The starting design is a 93-residue helical minibinder that rests mainly by its first and third helices against its target, a Rieske domain-containing protein. All structures and effects on binding here are computed, based on a model's assessment of the interface, and none is measured.

Target sequence: MNTEIEPIHIGQEDDIEVGSVENFEHEEIDYAIFRLESGFFATQGHCVCADQTFLSESNVEGEELECASCGNTFSIVSGDPTSDLELPPLRIYEIYEEEGEIYLNL

Starting binder: SEAARRRGRRLARLGDRRMYEAARRFAEAGGDAAARARIRREFEPFVERGLDELEALGVEKSLRLFALITAPLSSDERLARRLERVIARRRRQ

On helix 1, binder Y20 sits among target Q44, H46 and R91, while binder R13 and D16 form salt bridges with target E28 and R91, respectively. Helix 3 lays nonpolar side chains along target P88, P89, R91, Y93 and L106. Each design below mutates the current lead, meaning the best binder so far, beginning with this one.

Q: What does A23S+R24P do in helix 1?

A: Predicted affinity is much lower. Serine keeps alanine's contact with target V48, but position 24 moves from target A50 to Q52. Binder Y20 loses its hydrogen bond to the target H46 backbone, while its own backbone gains one to target Q52. Proline may distort the helix, though the serine could share the blame.

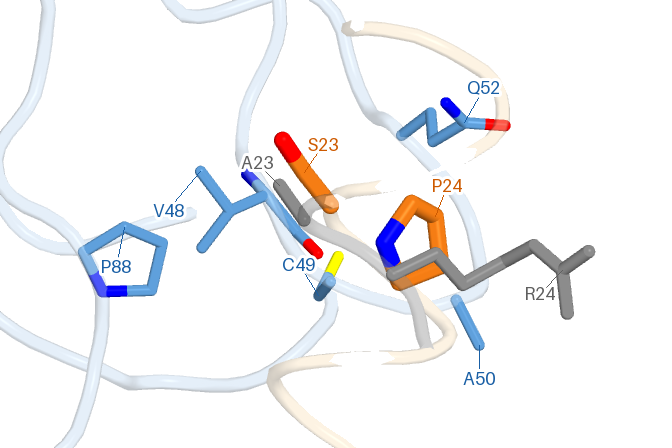
A23S+R24P is shown near target V48, A50 and Q52, with old side chains gray, new ones orange and target residues blue. Here and below, any dashes link polar atoms that lie close in one sampled model; the text goes by what most predictions agree on, which may be fewer bonds.

Q: How does L65F+I69W fare in helix 3?

A: This design is far less likely to bind, by the model. Binder L65 originally touches target I29 and L106, and binder I69 leans on target R91. Neither aromatic replacement can be placed reliably, so crowding is only a possible explanation.

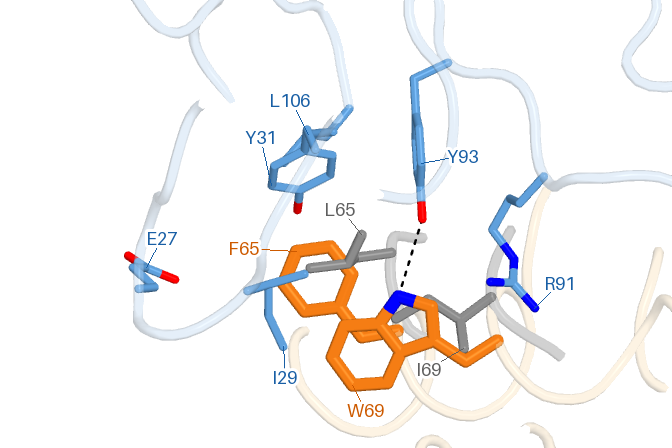
L65F+I69W appears with target I29, R91, Y93 and L106.

Q: What comes of R24P+R64F?

A: The predicted effect is strongly negative. In the current lead, R24 touches target A50 and R64 hydrogen-bonds to the target L106 backbone. The variant has no dependable placement, but proline, which lacks the backbone NH that a helix relies on, is again a suspect.

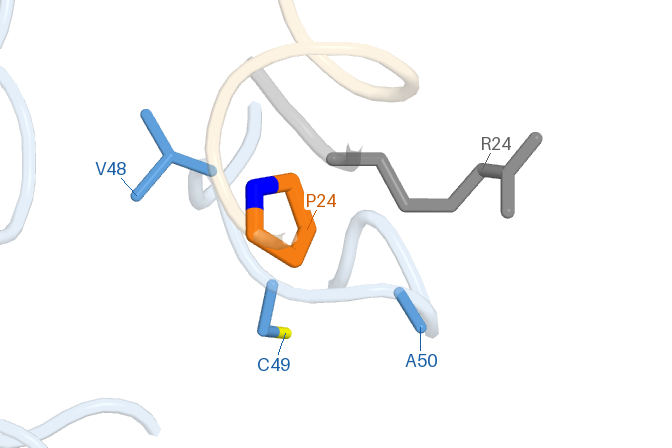
R24P is drawn beside target V48, C49 and A50.

Q: What happens with Y20Q+F26M?

A: It is expected to be a weaker binder. Glutamine still touches target H46 but lacks tyrosine's hydrogen bonds to the H46 backbone and target R91. Methionine gives up phenylalanine's contact with target P88. Either lost ring could account for the drop.

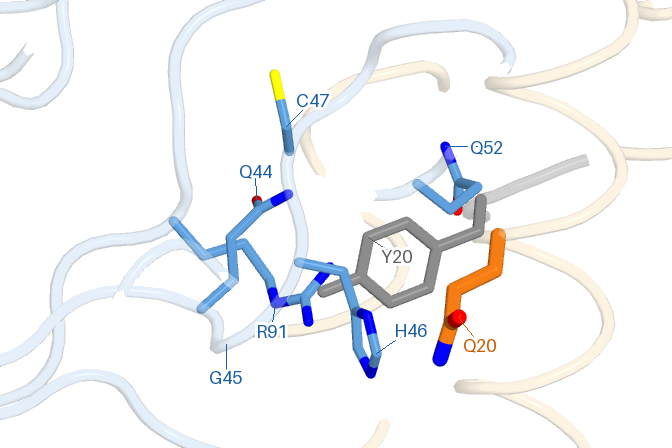
Y20Q is shown among target Q44, H46, Q52 and R91.

Q: How does Y20L+R24T compare?

A: Predicted affinity falls sharply. The current lead uses these positions to reach target Q44, H46, A50 and R91, whereas the variant's position is uncertain. Leucine cannot make tyrosine's side-chain hydrogen bonds, which plausibly contributes.

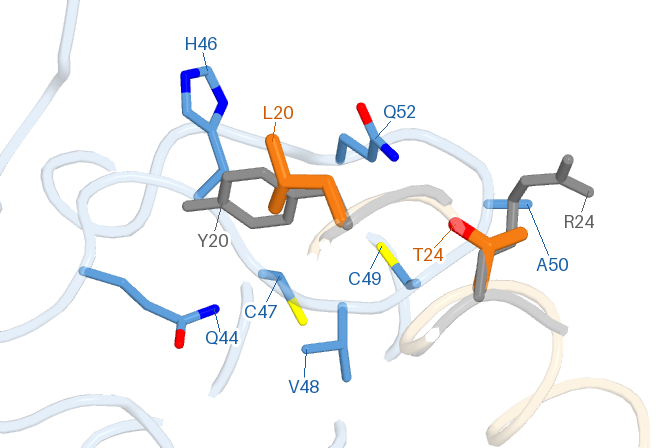
Y20L+R24T is overlaid on the earlier design's pose, near target Q44, H46 and A50.

Q: What is the effect of Y20D+R64Y+I69L?

A: By the model, binding becomes much less likely. The original residues engage target Q44, H46, R91 and L106, and no trustworthy arrangement emerges for their replacements. Aspartate is probably too short to stand in for tyrosine, but its effect is not isolated.

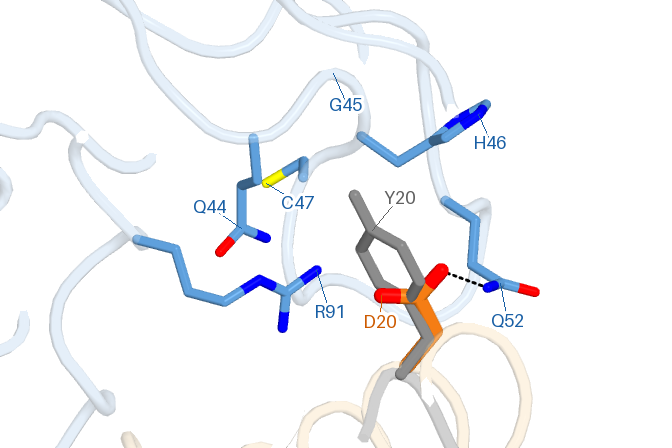
Y20D appears alongside target Q44, H46 and R91.

Q: What does F26Y+L68N do?

A: Predicted affinity is higher, and this becomes the current lead. Tyrosine keeps the ring against target P88 and adds a hydrogen bond to the target E86 backbone. Asparagine retains leucine's contact with target Y93 and also hydrogen-bonds to target R91. Both seem to add a polar partner while preserving the existing fit. The binder Y20 backbone also gains a hydrogen bond to target Q52.

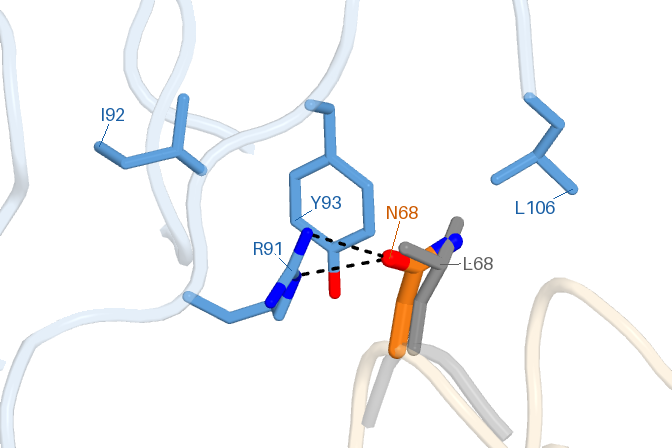
L68N is drawn with target R91, I92 and Y93.

Q: How does P72Q+L73Y fare in helix 3?

A: Predicted affinity is about the same, so the current lead stays. Glutamine keeps proline's contact with target R91, reaches target P88, and hydrogen-bonds to target Q44 and the P89 backbone. Tyrosine meets target P88 as leucine does. However, binder Y26 loses target P88 and binder L65 loses target I29, which may cancel the gains.

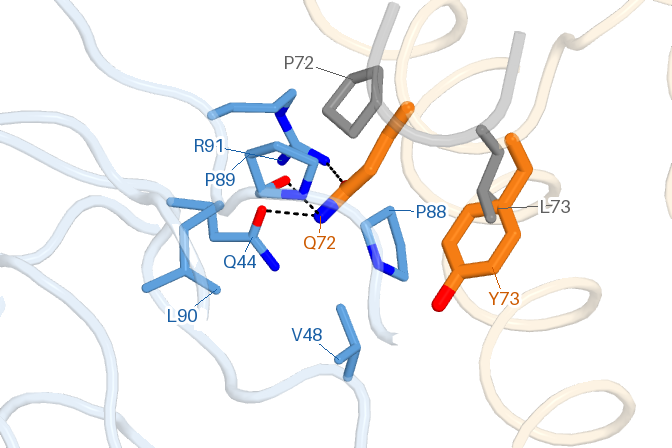
P72Q+L73Y is shown near target Q44, P88, P89 and R91.

Q: What follows from R5E+M19Y?

A: The design is expected to be a stronger binder, and both mutations carry forward. Position 5 has no lasting target contact with either residue. At 19, methionine only grazes target Q44, whereas tyrosine rests against target V48, plausibly covering more nonpolar surface. Target R91 also regains its starting links to binder D16 and Y20, while losing its hydrogen bond to binder N68.

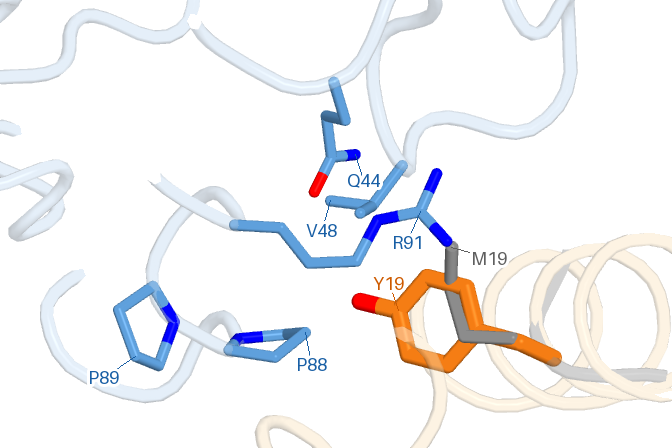
M19Y appears with target Q44, V48 and R91.

Q: What about R36N+P72I?

A: The predicted effect is large and negative. In the current lead, R36 on helix 2 forms a salt bridge with target D84, and P72 touches target R91. The model cannot settle the variant on the target. Losing the charge or adding a branched side chain could be responsible.

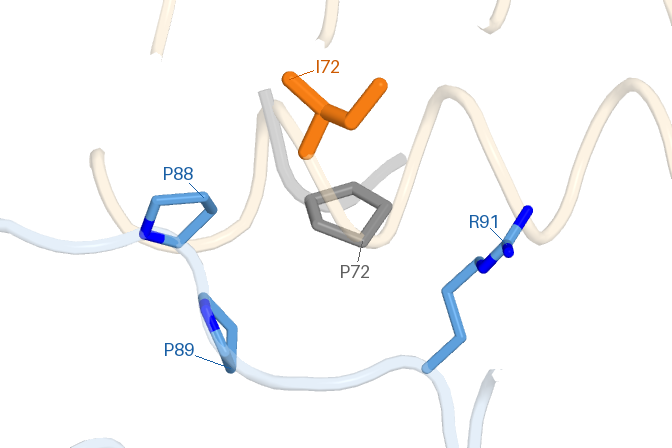
P72I is superimposed on the earlier design's pose beside target P88, P89 and R91.

Q: How does R9H+P72F turn out?

A: It is expected to be a much weaker binder. Position 9 moves from target E27 to I5, and position 72 from target R91 to P88 and P89. The whole binder shifts, making some new hydrogen bonds but breaking the salt bridge from its R13 to target E28. Since glutamine is tolerated at 72, the difficulty may be hydrophobic bulk there more than the loss of proline.

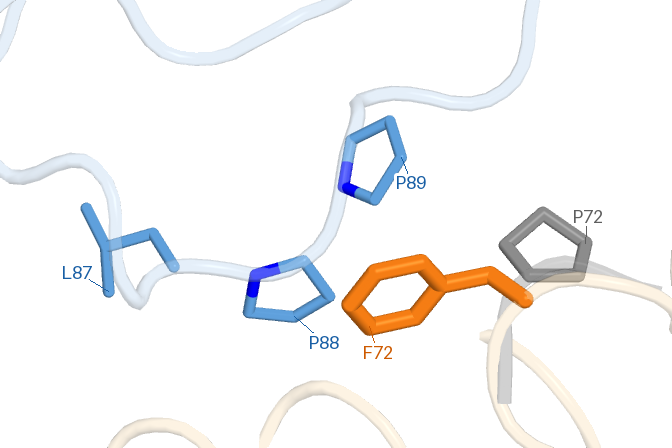
P72F is shown near target L87, P88 and P89, with the old binder overlaid on the new pose.

Q: What does A12V+A27V do in helix 1?

A: The predicted effect is positive, making this the current lead. Position 12 only brushes target I29 either way. At 27, alanine scarcely reaches target V48, while valine sits against both V48 and L87, suggesting that this hydrophobic patch has room to fill. Binder L65 also gains target Y93, and binder R36 loses its salt bridge to target D84.

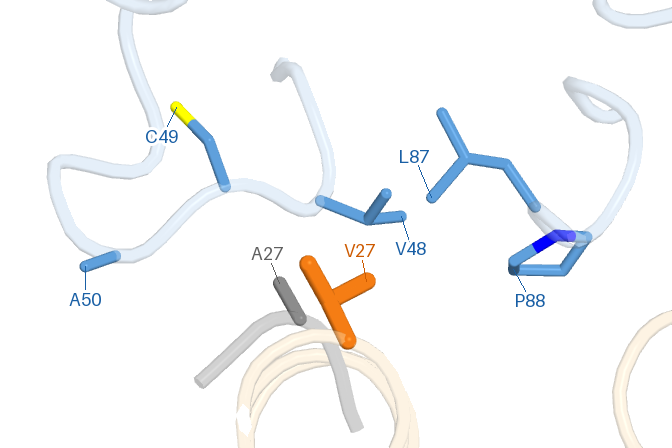
A27V is drawn beside target V48, A50 and L87.

Q: What happens with V27F+E28N+R64I?

A: By the model, the design is more likely to bind, and it becomes the current lead. Phenylalanine extends valine's coverage of target V48 and L87 to C49 and A50. Binder position 28 remains at the fringe of target A50, and isoleucine gives up arginine's hydrogen bond to the target L106 backbone. New hydrogen bonds join binder R24 to target Q52 and binder N68 to the target I92 backbone. The broad ring appears to suit the patch, though the gain belongs to the mutations together.

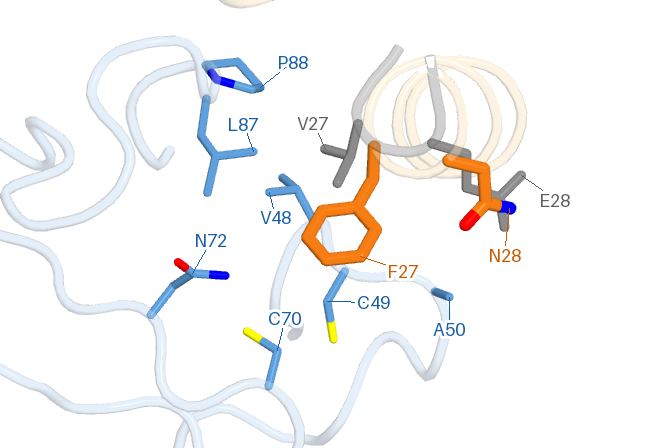
V27F+E28N appears with target V48, C49, A50 and L87.

Q: How does R24V+Y26K+L65P compare?

A: Predicted affinity is far lower. Valine touches target Q52 but loses arginine's hydrogen bonds to it and the target A50 backbone. Lysine hardly reaches target E86, forfeiting tyrosine's hydrogen bond there and its contact with target P88. Proline, like leucine, meets target L106, but may strain helix 3. Any of these could contribute.

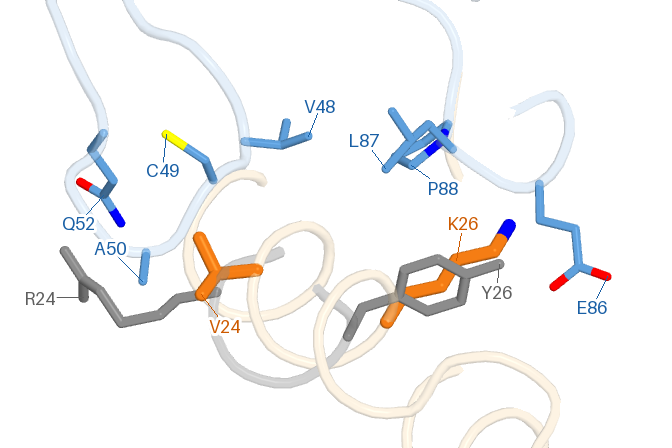
R24V+Y26K is shown with target A50, Q52, E86 and P88.

Q: What comes of R24M+R92K?

A: The predicted effect is roughly neutral, and neither mutation is kept. Methionine trades arginine's hydrogen bonds to target A50 and Q52 for nonpolar contact with A50. Position 92, on helix 4, has no consistent target contact before or after. The hydrogen bonds of binder R24 therefore look replaceable.

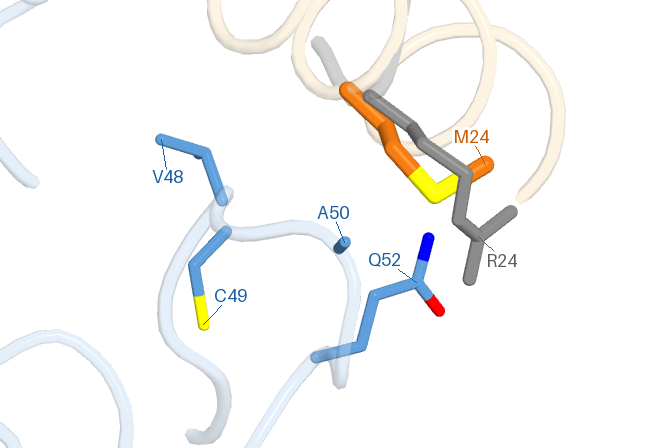
R24M is drawn near target A50 and Q52.

Q: What is the effect of Y19M+F27A?

A: This design is much less likely to bind, by the model. Methionine loses tyrosine's hold on target V48 and only skims target Q44. Alanine keeps target C49 but leaves V48, A50 and L87. Restoring these starting residues while retaining the other mutations suggests that the two rings, taken together, matter considerably.

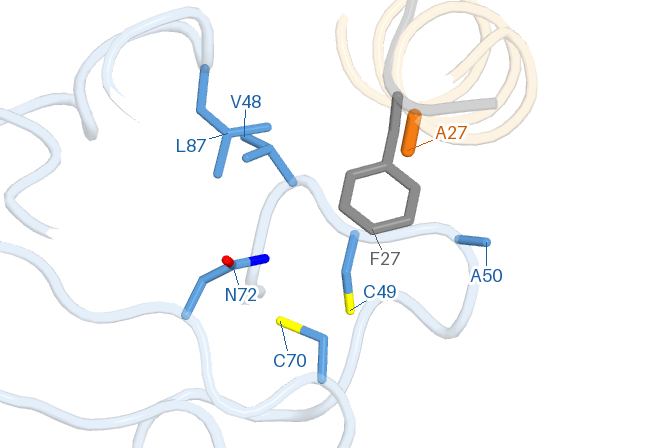
F27A appears beside target V48, C49, A50 and L87.

Q: How does I69A+Q93M fare?

A: Predicted affinity is lower. Position 69 still touches target R91, and the binder's terminal residue still touches target I5, so these contacts do not explain the result. Elsewhere, binder Y19 moves from target V48 toward Q44 and R91, perhaps in response to the space alanine leaves.

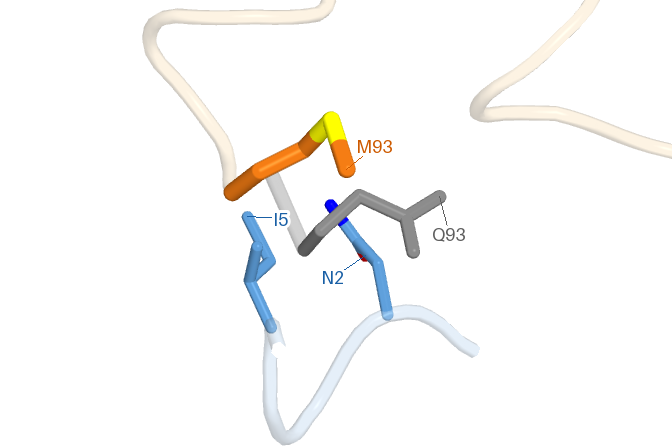
Q93M is shown with target N2 and I5.

Q: What does R24E+L65F do?

A: A much weaker binder is expected. Glutamate keeps a hydrogen bond to target Q52 and touches target A50, but loses the bond to its backbone. Phenylalanine spreads from target L106 to I29, Y31 and Y93, while binder N68 loses its hydrogen bond to target I92 and binder F27 loses target A50. The negative charge may suit this acidic target poorly, or the ring may displace its neighbors.

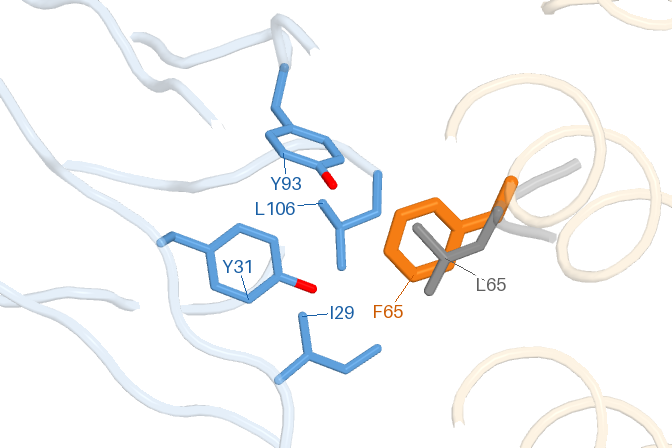
L65F is drawn among target I29, Y31, Y93 and L106.

The best design overall is the one produced by V27F+E28N+R64I. Relative to the start it carries R5E+A12V+M19Y+F26Y+A27F+E28N+R64I+L68N. Its predicted affinity is far higher, and its interface is modelled with confidence.

Final binder: SEAAERRGRRLVRLGDRRYYEAARRYFNAGGDAAARARIRREFEPFVERGLDELEALGVEKSLILFANITAPLSSDERLARRLERVIARRRRQ

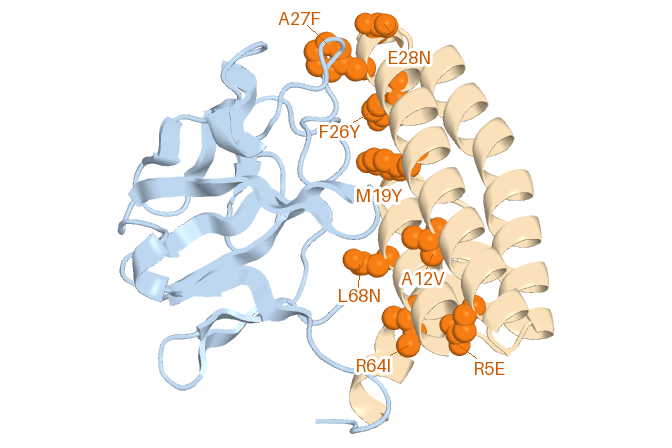
The final complex is shown with the target pale blue, the binder pale orange and side chains that differ from the start as orange spheres.

The predictions favor an aromatic face on binder helix 1. Y19 and F27 cover the hydrophobic patch around target V48, with F27 reaching target L87. Binder Y20 and Y26 combine ring contacts with hydrogen bonds to the target backbone at H46 and E86, respectively. Beside them, binder R13 and D16 offer charges complementary to target E28 and R91, although neither is tested by mutation. Binder position 24 appears to suit a long, flexible side chain such as arginine or methionine.

On helix 3, the predictions favor moderately sized residues: leucine at 65 against target L106, asparagine at 68 for the target I92 backbone, and isoleucine at 69 and proline at 72 against target R91. Judging from combined mutations, they disfavor replacing binder Y20, removing the rings at 19 and 27, putting proline at 24 or 65, and adding hydrophobic bulk at 65, 69 or 72. Extra contacts alone do not ensure higher predicted affinity, especially when they displace existing ones.